User: The target is a bacterial restriction endonuclease.

Target sequence: MEGFDKFLQSIFKALKRSKTNEIFRDSSSLRNKIILVQDINARLLSELARRPQLMYELDSRKFEELVAKLLQDQGCEVNLTKNTRDGGYDIFCRMKAGPAHLTFLAECKRYAPHNKVGVEIIRGLYGVTETQKANLGLVITTSSFTKDAQEEKLRIGPRIDLKDYSDLCNWLSAYTIIG

Starting minibinder: SMSIKEFFEMALARIIIHQMAEDNGIEKLRKLSDEKLKELLRMAYDMQGFEYTDEEFENFAKKVLEAREEFLNQ

Here is the predicted structure of the unmutated complex.
Amino acid sequence: MEGFDKFLQSIFKALKRSKTNEIFRDSSSLRNKIILVQDINARLLSELARRPQLMYELDSRKFEELVAKLLQDQGCEVNLTKNTRDGGYDIFCRMKAGPAHLTFLAECKRYAPHNKVGVEIIRGLYGVTETQKANLGLVITTSSFTKDAQEEKLRIGPRIDLKDYSDLCNWLSAYTIIG
Amino acid sequence: SMSIKEFFEMALARIIIHQMAEDNGIEKLRKLSDEKLKELLRMAYDMQGFEYTDEEFENFAKKVLEAREEFLNQ
């Protein structure tokens, strides 16, 4: 049926952005940006899981390292940039999602609880995600998102997503049982 | 709340469904049976050369079906 072939092409289109990111697999450039997140050890993770408010004591770079470690522990291939302004994102990830690989860019905002992430951050990362042809842009903060930022995520659709303090607590909860 | 792995699986499932709806229209997506949607996914994965087990495929296909229901019930 003709409709079956058109649906198939739509699925290919959704999956092809993963293959397009192979252009960014220049091994010398990517390997130079890969930083092992060994400074985030199991004891620190256990403490943060029990007392997530300690994330506010991390400086911005340490917070980026924490997020990269959490992603790496879940099987993501992570590249933590050396500079926040290096390409407009902090973390490049590739992870198997079902039978396919998902590539994503993460931007980390270690903000005080009252300092909400605004729409300009969402738009900025989405623009970089489109330019870099990643599958997903992920904004991650220790605080929360303004209503305008949340509305912008809904308007953009599934290629951008938002993670706040509560989401980070959920991610950290896997480390509470480590004695 | 979801594990990180489940989050990313659902993210890809939603991207697939959104693309299908955008290209084909919501009503055609609504009328597509669960069985035909899974057939399309398997064909796409086989043609891309992905290696997977039947269990891995069925688990992900379930998430795509959930993403479609979520999308259509908004």
């Amino acid at each position: 049926m003709e409709g079956f072939d058109k649906f198939l092409q739509s699925i290919f289109k959704a999956l092809k952005r993963s293959k397009t990111n192979e252009i960014f697999r220049d091994s010398s450039s990517l390997r130079n940006k890969i930083i092992l997140v060994q400074d985030i050890n199991a004891r620190l993770l256990s403490e943060l899981a029990r007392r997530p408010q300690l994330m506010y004591e991390l400086d911005s770079r340490k917070f980026e390292e924490l997020v990269a470690k959490l992603l790496q522990d879940q099987g993501c291939e992570v590249n933590l940039t050396k500079n926040t302004r290096d390409g407009g994102y902090d973390i490049f990830c590739r992870m198997k999602a079902g039978p396919a690989h998902l590539t994503f860019l993460a931007e980390c905002k270690r903000y005080a609880p009252h300092n909400k992430v605004g729409v300009e951050i969402i738009r900025g990362l989405y623009g970089v995600t489109e330019t870099q042809k990643a599958n997903l842009g992920l904004v991650i903060t220790t605080s929360s998102f303004t209503k305008d930022a949340q509305e912008e995520k809904l308007r953009i659709g599934p290629r951008i997503d938002l993670k706040d303090y509560s989401d980070l607590c959920n991610w950290l909860s896997a480390y509470t049982i480590i004695g | 709340s979801m594990s990180i792995k489940e989050f990313f699986e659902m993210a890809l499932a939603r991207i697939i469904i959104h693309q299908m709806a955008e290209d084909n229209g919501i009503e055609k997506l609504r009328k597509l049976s669960d069985e035909k949607l899974k057939e399309l996914l398997r064909m796409a994965y086989d043609m891309q050369g992905f290696e997977y087990t039947d269990e891995e495929f069925e688990n992900f296909a379930k998430k795509v079906l959930e993403a479609r229901e979520e999308f259509l019930n908004q």

Model: All structures and binding effects here are predictions from computer models of the interface, not measurements.

User: The first trial makes Phe8Trp, Glu39Asp and Met43Ser in the binder. Phe8 sits among the target's Leu71, Met95, Leu102, Phe104, Leu136 and Leu138. Glu39 touches target Phe4, and Met43 meets Phe4 and Leu8. What happens?

Model: Predicted binding is about the same, so the starting sequence remains the working design. Trp8 keeps the same hydrophobic partners, while Asp39 has no lasting contact and Ser43 only grazes the target. The patch seems to accommodate a larger ring, though gains and losses could be cancelling.

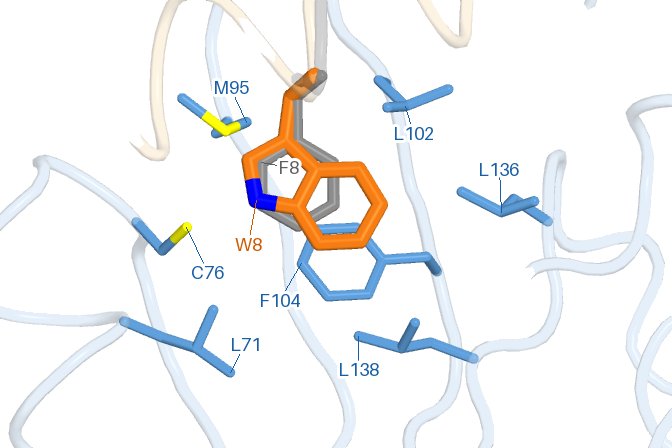
Phe8Trp near target Leu71, Met95, Leu102 and Phe104, with the old side chain gray, the new one orange and target residues blue. These views use one predicted model apiece and draw its polar contacts as dashes; a bond that most other predictions lack is treated as absent in the text.

User: What about Glu9Tyr, Asp23Ser and Tyr45His? Glu9 touches target Ala97, and Tyr45 lies against Leu15 and Pro99. Asp23 hydrogen-bonds to the target's Lys6 and Ser10 and forms a salt bridge with Lys13.

Model: Predicted binding is weaker, and these are dropped. Tyr9 adds target Gly98, His45 trades Leu15 for Ala100, and Ser23, short and uncharged, loses the hydrogen bonds and salt bridge. Losing that polar network is a plausible cause, but the substitutions cannot be separated.

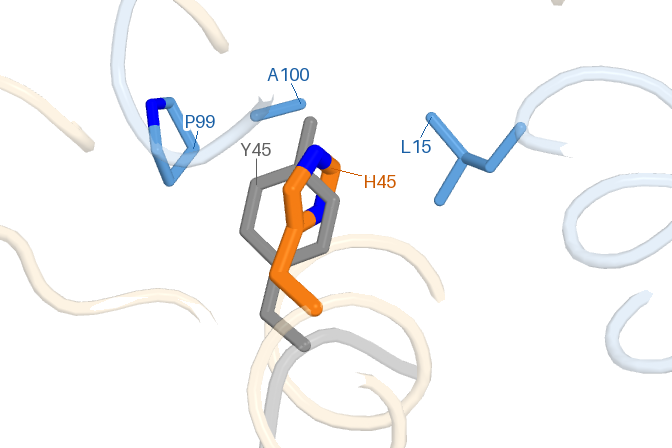
Tyr45His beside target Leu15, Pro99 and Ala100.

User: And Phe50Leu? This binder loop residue rests against the target's Pro99 and Ala100.

Model: It makes predicted binding stronger and enters the working design. Leu50 keeps only Ala100, so added contact does not explain the gain. A smaller, nonaromatic hydrophobic side chain may fit more easily against this target loop.

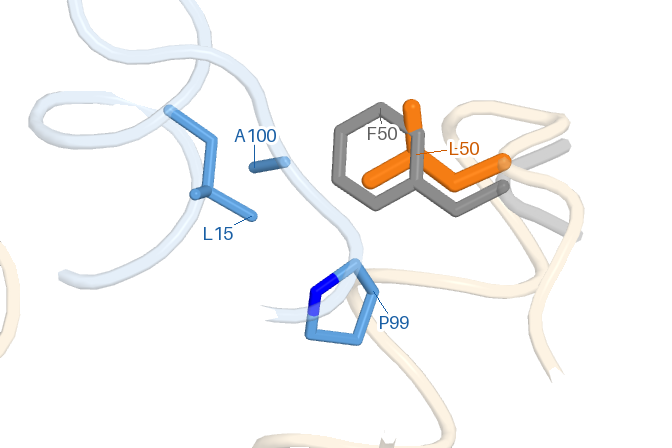
Phe50Leu beside target Leu15, Pro99 and Ala100.

User: Next is Ile15Glu, in the binder's first helix. Ile15 contacts target Ala14, Pro158 and Arg159.

Model: Predicted binding is much weaker, and Ile15 stays. The complex cannot be modelled with confidence, so any new contacts are unknown. A nearby arginine might seem to invite an acid, but the site probably needs a nonpolar side chain, and burying a charge is costly.

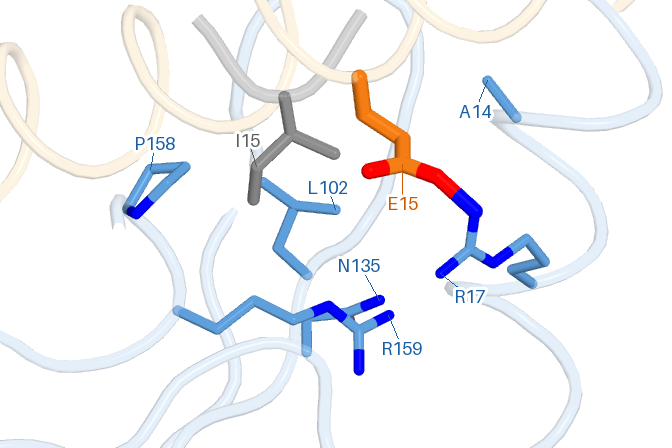
Ile15Glu near target Ala14, Asn135, Pro158 and Arg159.

User: How do Leu41Phe, Tyr45Leu and Tyr52Trp fare together? Leu41 touches target Ile11, Tyr45 touches Leu15 and Pro99, and Tyr52 also meets Pro99.

Model: The set gives weaker predicted binding and is not kept. Phe41 and Trp52 retain their partners, while Leu45 holds Pro99 but loses Leu15. Binder Glu9 and Gln19 even gain hydrogen bonds. The larger rings may crowd their surroundings, but the contacts single out no cause.

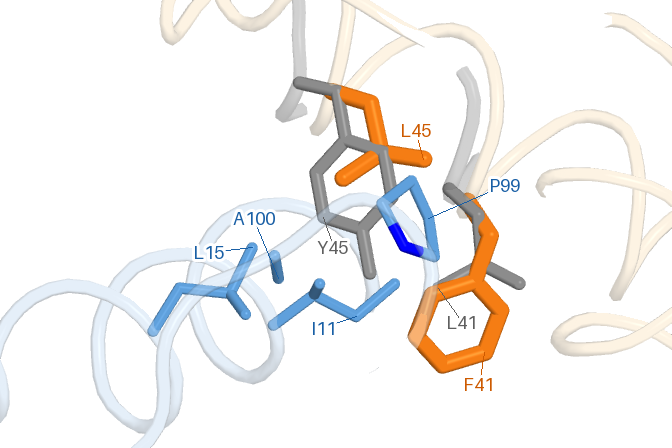
Tyr45Leu and Leu41Phe with target Ile11, Leu15, Pro99 and Ala100.

User: What does Leu50Asp do, given that Leu50 lies against target Ala100?

Model: Predicted binding weakens, so leucine remains. Asp50 gives up Ala100 and forms a salt bridge with target Lys19. An exposed ion pair competes with water, and it probably fails to repay the lost hydrophobic contact.

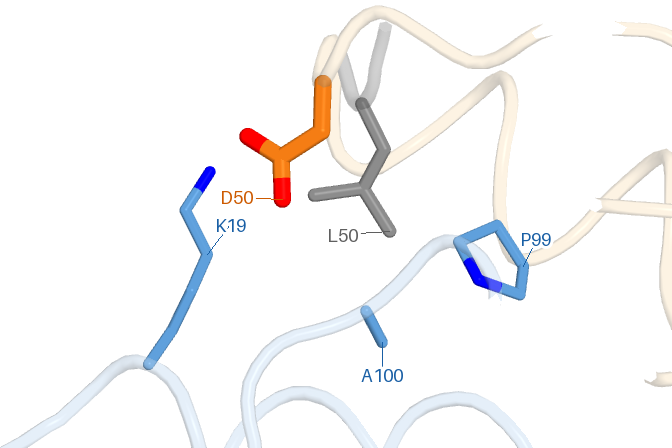
Leu50Asp near target Lys19, Pro99 and Ala100.

User: And Leu50Trp, replacing that same leucine beside target Ala100?

Model: Predicted binding is weaker here too, and the working design is unchanged. Trp50 keeps Ala100 and reaches target Leu15, yet the extra contact brings no benefit. Together with the phenylalanine result, this suggests that bulky rings fit this position less well than leucine.

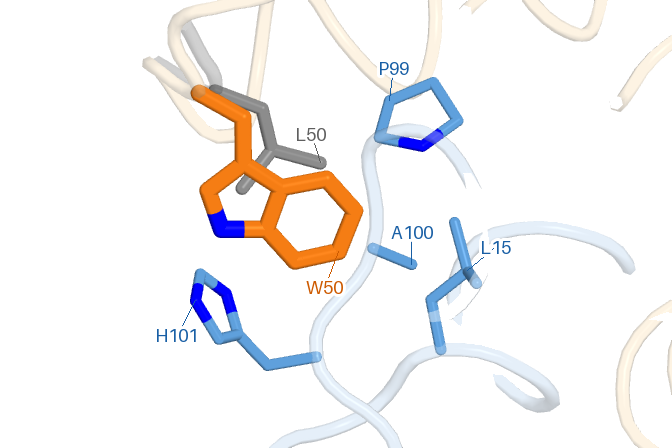
Leu50Trp among target Leu15, Pro99, Ala100 and His101.

User: Now take Phe8Thr, Glu39Ile and Tyr45Leu. Phe8 occupies the target's hydrophobic patch around Leu71, Met95 and Leu102, Glu39 touches Phe4, and Tyr45 contacts Leu15 and Pro99.

Model: Predicted binding is stronger, and all three join the working design. Thr8 keeps only Met95 and Leu102, Ile39 brushes Phe4, and Leu45 holds both its partners. Meanwhile, binder Ile4 gains target Leu71 and Met95, and binder Phe7 gains Leu136. Removing the ring may let these neighbors settle into the patch. No substitution can take the credit alone, and Tyr45Leu also appears in an earlier set with weaker predicted binding.

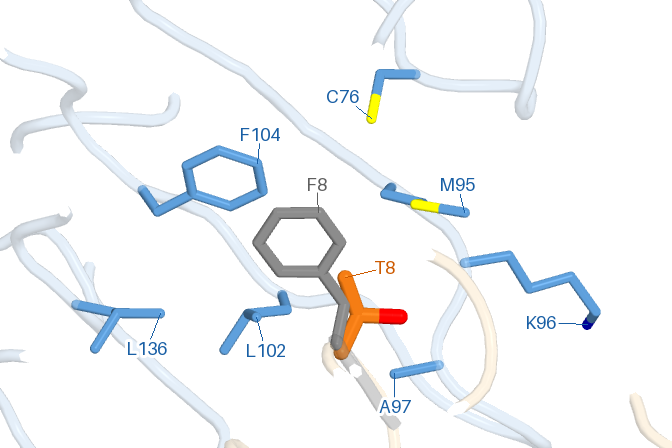
Phe8Thr near target Met95, Leu102, Phe104 and Leu136.

User: What about Gln48Leu, in the binder's third helix? Gln48 lies against target Phe12, Leu15 and Lys16.

Model: This strengthens predicted binding and is carried forward. Leu48 keeps those partners and adds a backbone hydrogen bond with target Lys19. Leucine likely suits the nonpolar surface of Phe12, Leu15 and the carbon chain of Lys16 better than a polar amide does. The hydrogen bond would reflect positioning, since leucine's side chain cannot form one.

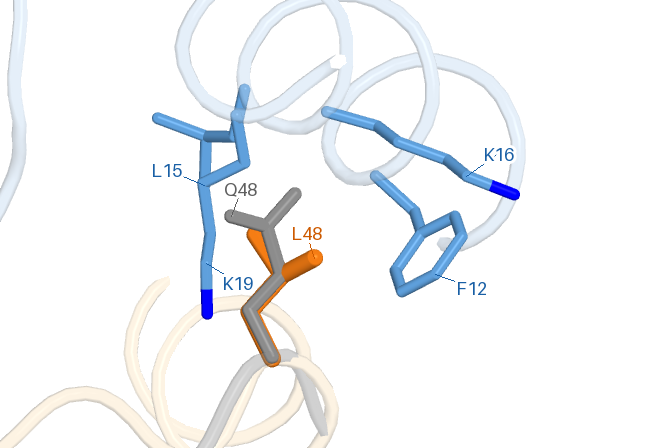
Gln48Leu beside target Phe12, Leu15, Lys16 and Lys19.

User: Another trial combines Ile15Val, Leu50Glu and Phe60Ile. Ile15 now contacts target Asn135, Pro158 and Arg159, Leu50 touches Ala100, and Phe60 touches Pro99.

Model: Predicted binding becomes much weaker, and none is kept. Val15 retains only Pro158, Glu50 leaves Ala100 and just skims nearby residues, and Ile60 still meets Pro99. Binder Leu48 also loses target Lys16 and Lys19. A shorter residue at 15 and an acid at 50 are both plausible causes, but their shares are unknown.

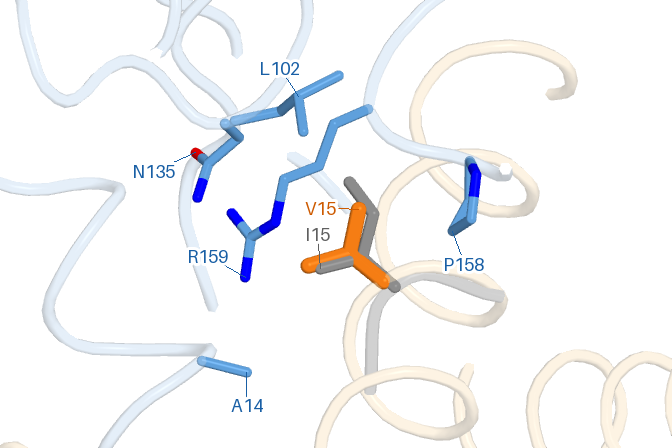
Ile15Val near target Asn135, Pro158 and Arg159.

User: How about Ile4Pro? Ile4, early in the binder's first helix, contacts target Leu71, Gln74, Met95 and Trp171.

Model: The result is weaker predicted binding, so Ile4 stays. Pro4 keeps Gln74 and Trp171 but loses Leu71 and Met95, although binder Met2 gains a backbone hydrogen bond with Trp171. Proline is often tolerated at the start of a helix, so its shorter reach into the patch may be what matters.

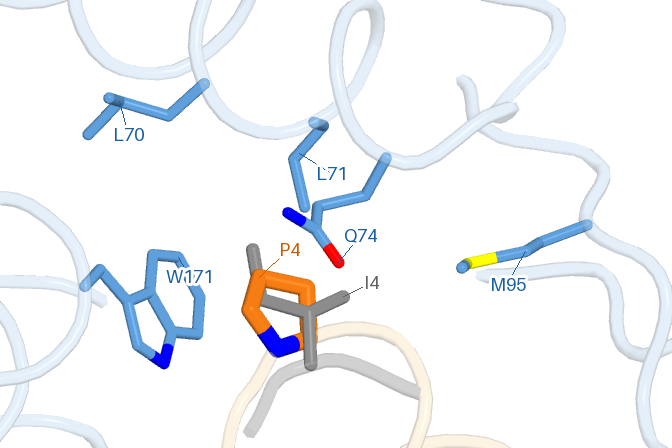
Ile4Pro among target Leu71, Gln74, Met95 and Trp171.

User: And Leu12Phe? Binder Leu12 sits between the target's Leu15, Ala97 and Leu102.

Model: Predicted binding is weaker, and leucine is retained. Phe12 keeps those partners and adds target Ser18 and Ala100, but binder Ile16 loses Leu15. The ring may be too large for the space and push the neighboring helix turn away.

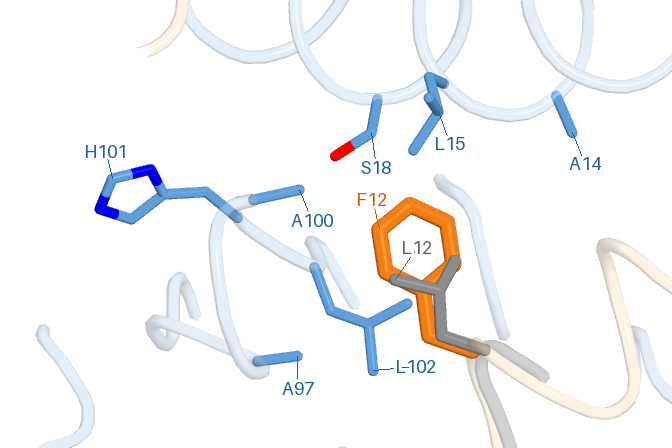
Leu12Phe among target Leu15, Ser18, Ala97, Ala100 and Leu102.

User: What happens with Leu50Met, at the loop position touching target Ala100?

Model: Predicted binding is essentially unchanged, and the working design keeps leucine. Met50 makes only glancing contact with target Pro99 and Ala100. This fits a preference for a medium-sized, nonaromatic hydrophobic residue, with no need for tight contact.

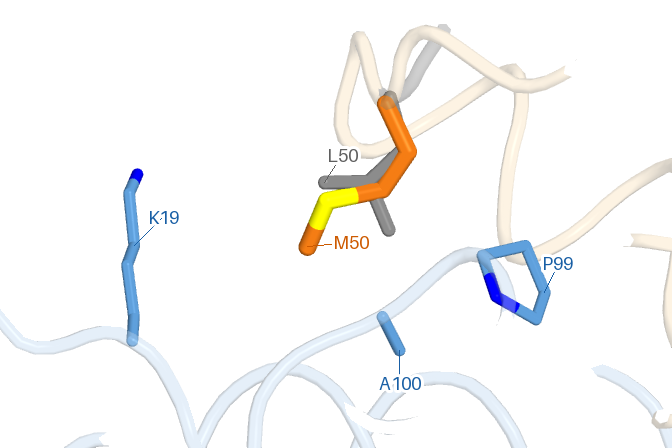
Leu50Met near target Lys19, Pro99 and Ala100.

User: Next come Phe7Leu, Ile16Val and Ile39Trp. Binder Phe7 contacts target Leu136, Leu138, Asp161 and Lys163. Ile16 touches Ile11 and Leu15, while Ile39 only brushes Phe4.

Model: Together they leave predicted binding much weaker and are discarded. Leu7 merely grazes target Lys163 and Trp171, Val16 keeps its partners, and Trp39 finds no stable contact. Binder Met43 also loses target Phe4 and Leu8. The missing ring at 7 is a likely contributor, though its effect is not isolated.

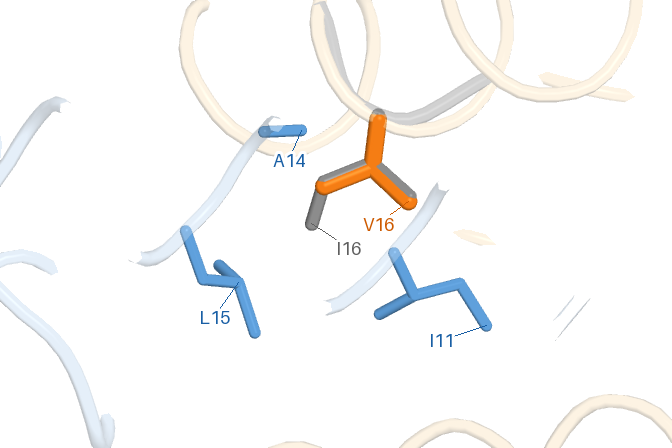
Ile16Val beside target Ile11, Ala14 and Leu15.

User: What about Lys5Arg? Binder Lys5 has only slight contact with target Met95.

Model: There is little change in predicted binding, so Lys5 remains. Arg5 skims target Gln74, Met95 and Lys96. Exchanging one long, positive side chain for another probably matters little at the rim of the interface.

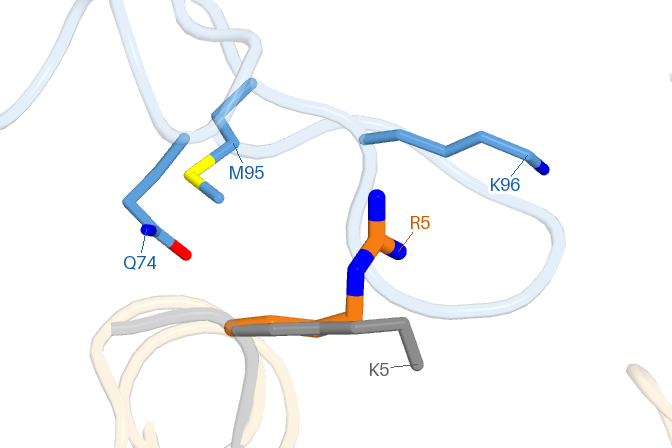
Lys5Arg near target Gln74, Met95 and Lys96.

User: And Ser1Asp, Leu41Ala and Phe60Leu? Ser1 touches target Asn170, Leu41 now just grazes Ile11, and Phe60 rests on Pro99.

Model: Predicted binding is much weaker, and the working design stands. Asp1 lightly touches target Asp167 and Asn170, while Ala41 and Leu60 keep the old contacts. Such small shifts do not explain so large a drop. Asp1 might be repelled by Asp167, or the smaller side chains might loosen the binder's own core.

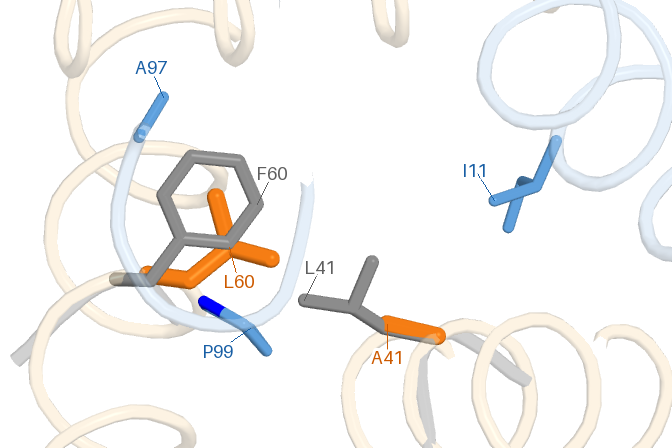
Phe60Leu and Leu41Ala with target Ile11, Ala97 and Pro99.

User: Consider Asn24Arg, Leu48Glu and Phe60Tyr. Asn24 touches target Lys6 and Phe7 and hydrogen-bonds to Ser10. Leu48 contacts Phe12, Leu15 and Lys16, with its backbone bond to Lys19, and Phe60 meets Pro99.

Model: These weaken predicted binding and are not adopted. Arg24 exchanges the Ser10 bond for one to the backbone of target Gly3. Glu48 gains a salt bridge with Lys19 but loses Lys16, and Tyr60 adds Ala97 and Gly98. Binder Leu12 and Ile16 both lose target Leu15. The new contacts may not offset that lost hydrophobic contact, though no one substitution can be blamed.

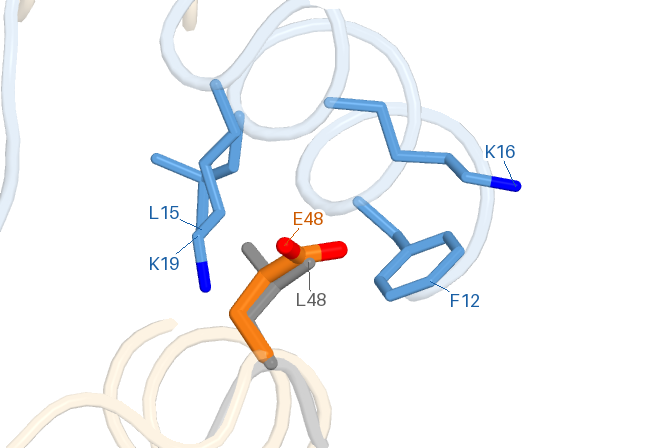
Leu48Glu beside target Phe12, Leu15, Lys16 and Lys19.

User: What does Leu45Phe do? Binder Leu45 lies against target Leu15 and Pro99.

Model: Predicted binding holds about level, so Leu45 stays. Phe45 keeps both partners. Elsewhere, binder Leu41 and Phe60 gain contact with the target, while Ile16 loses Leu15 and Leu48 loses its hydrogen bond. The site appears to accept either hydrophobic side chain.

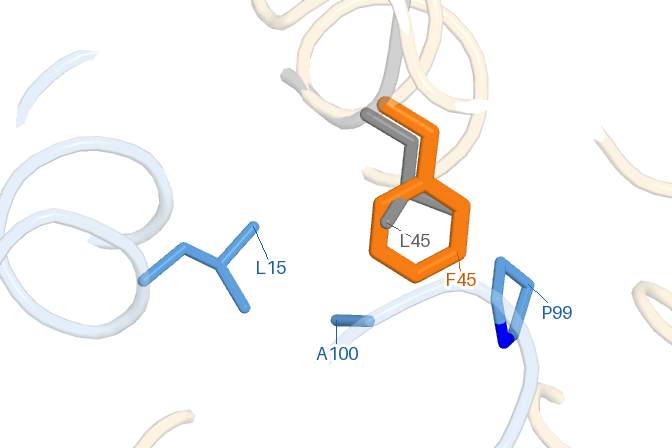
Leu45Phe beside target Leu15, Pro99 and Ala100.

User: Which design is best overall, and what does this target want from a binder?

Model: The best carries Phe8Thr, Glu39Ile, Tyr45Leu, Gln48Leu and Phe50Leu. Its predicted binding is much stronger than that of the starting design, and its interface is modelled with confidence.

Final sequence: SMSIKEFTEMALARIIIHQMAEDNGIEKLRKLSDEKLKILLRMALDMLGLEYTDEEFENFAKKVLEAREEFLNQ

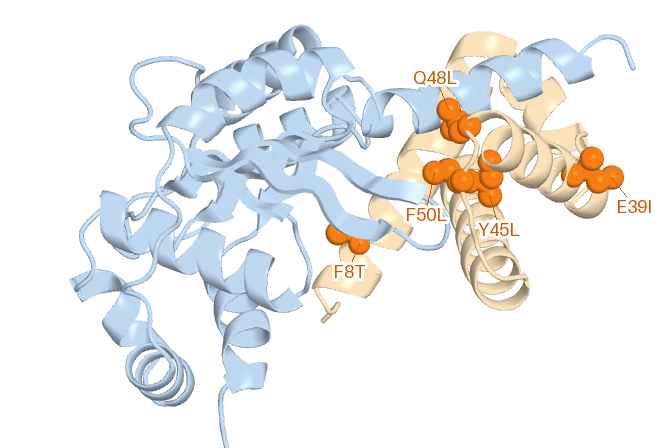
The whole final complex, with the target pale blue, the binder pale orange and the side chains that differ from the start as orange spheres.

The predictions favor a largely hydrophobic interface carried by the binder's first and third helices. In the first, they favor Ile4 reaching target Leu71 and Met95, Leu12 between Leu15 and Leu102, and Ile15 against Pro158 and Arg159. Combined trials point, less firmly, to keeping Phe7 against target Leu136 and Leu138, and Asp23 and Asn24 as polar partners for Ser10, with Asp23 also pairing with Lys13. Position 8 need not be large, since threonine serves there alongside its accompanying substitutions.

In the third helix, the predictions favor leucine at 48 against target Phe12 and Leu15, and accept leucine or phenylalanine at 45. The following loop does best with leucine or methionine at 50, near target Ala100.

They disfavor acids at binder positions 15 and 50, proline at 4, and bulky rings at 12 and 50. Against this target, a nonpolar side chain of fitting size tends to give stronger predicted binding than one that simply touches more residues or adds a salt bridge.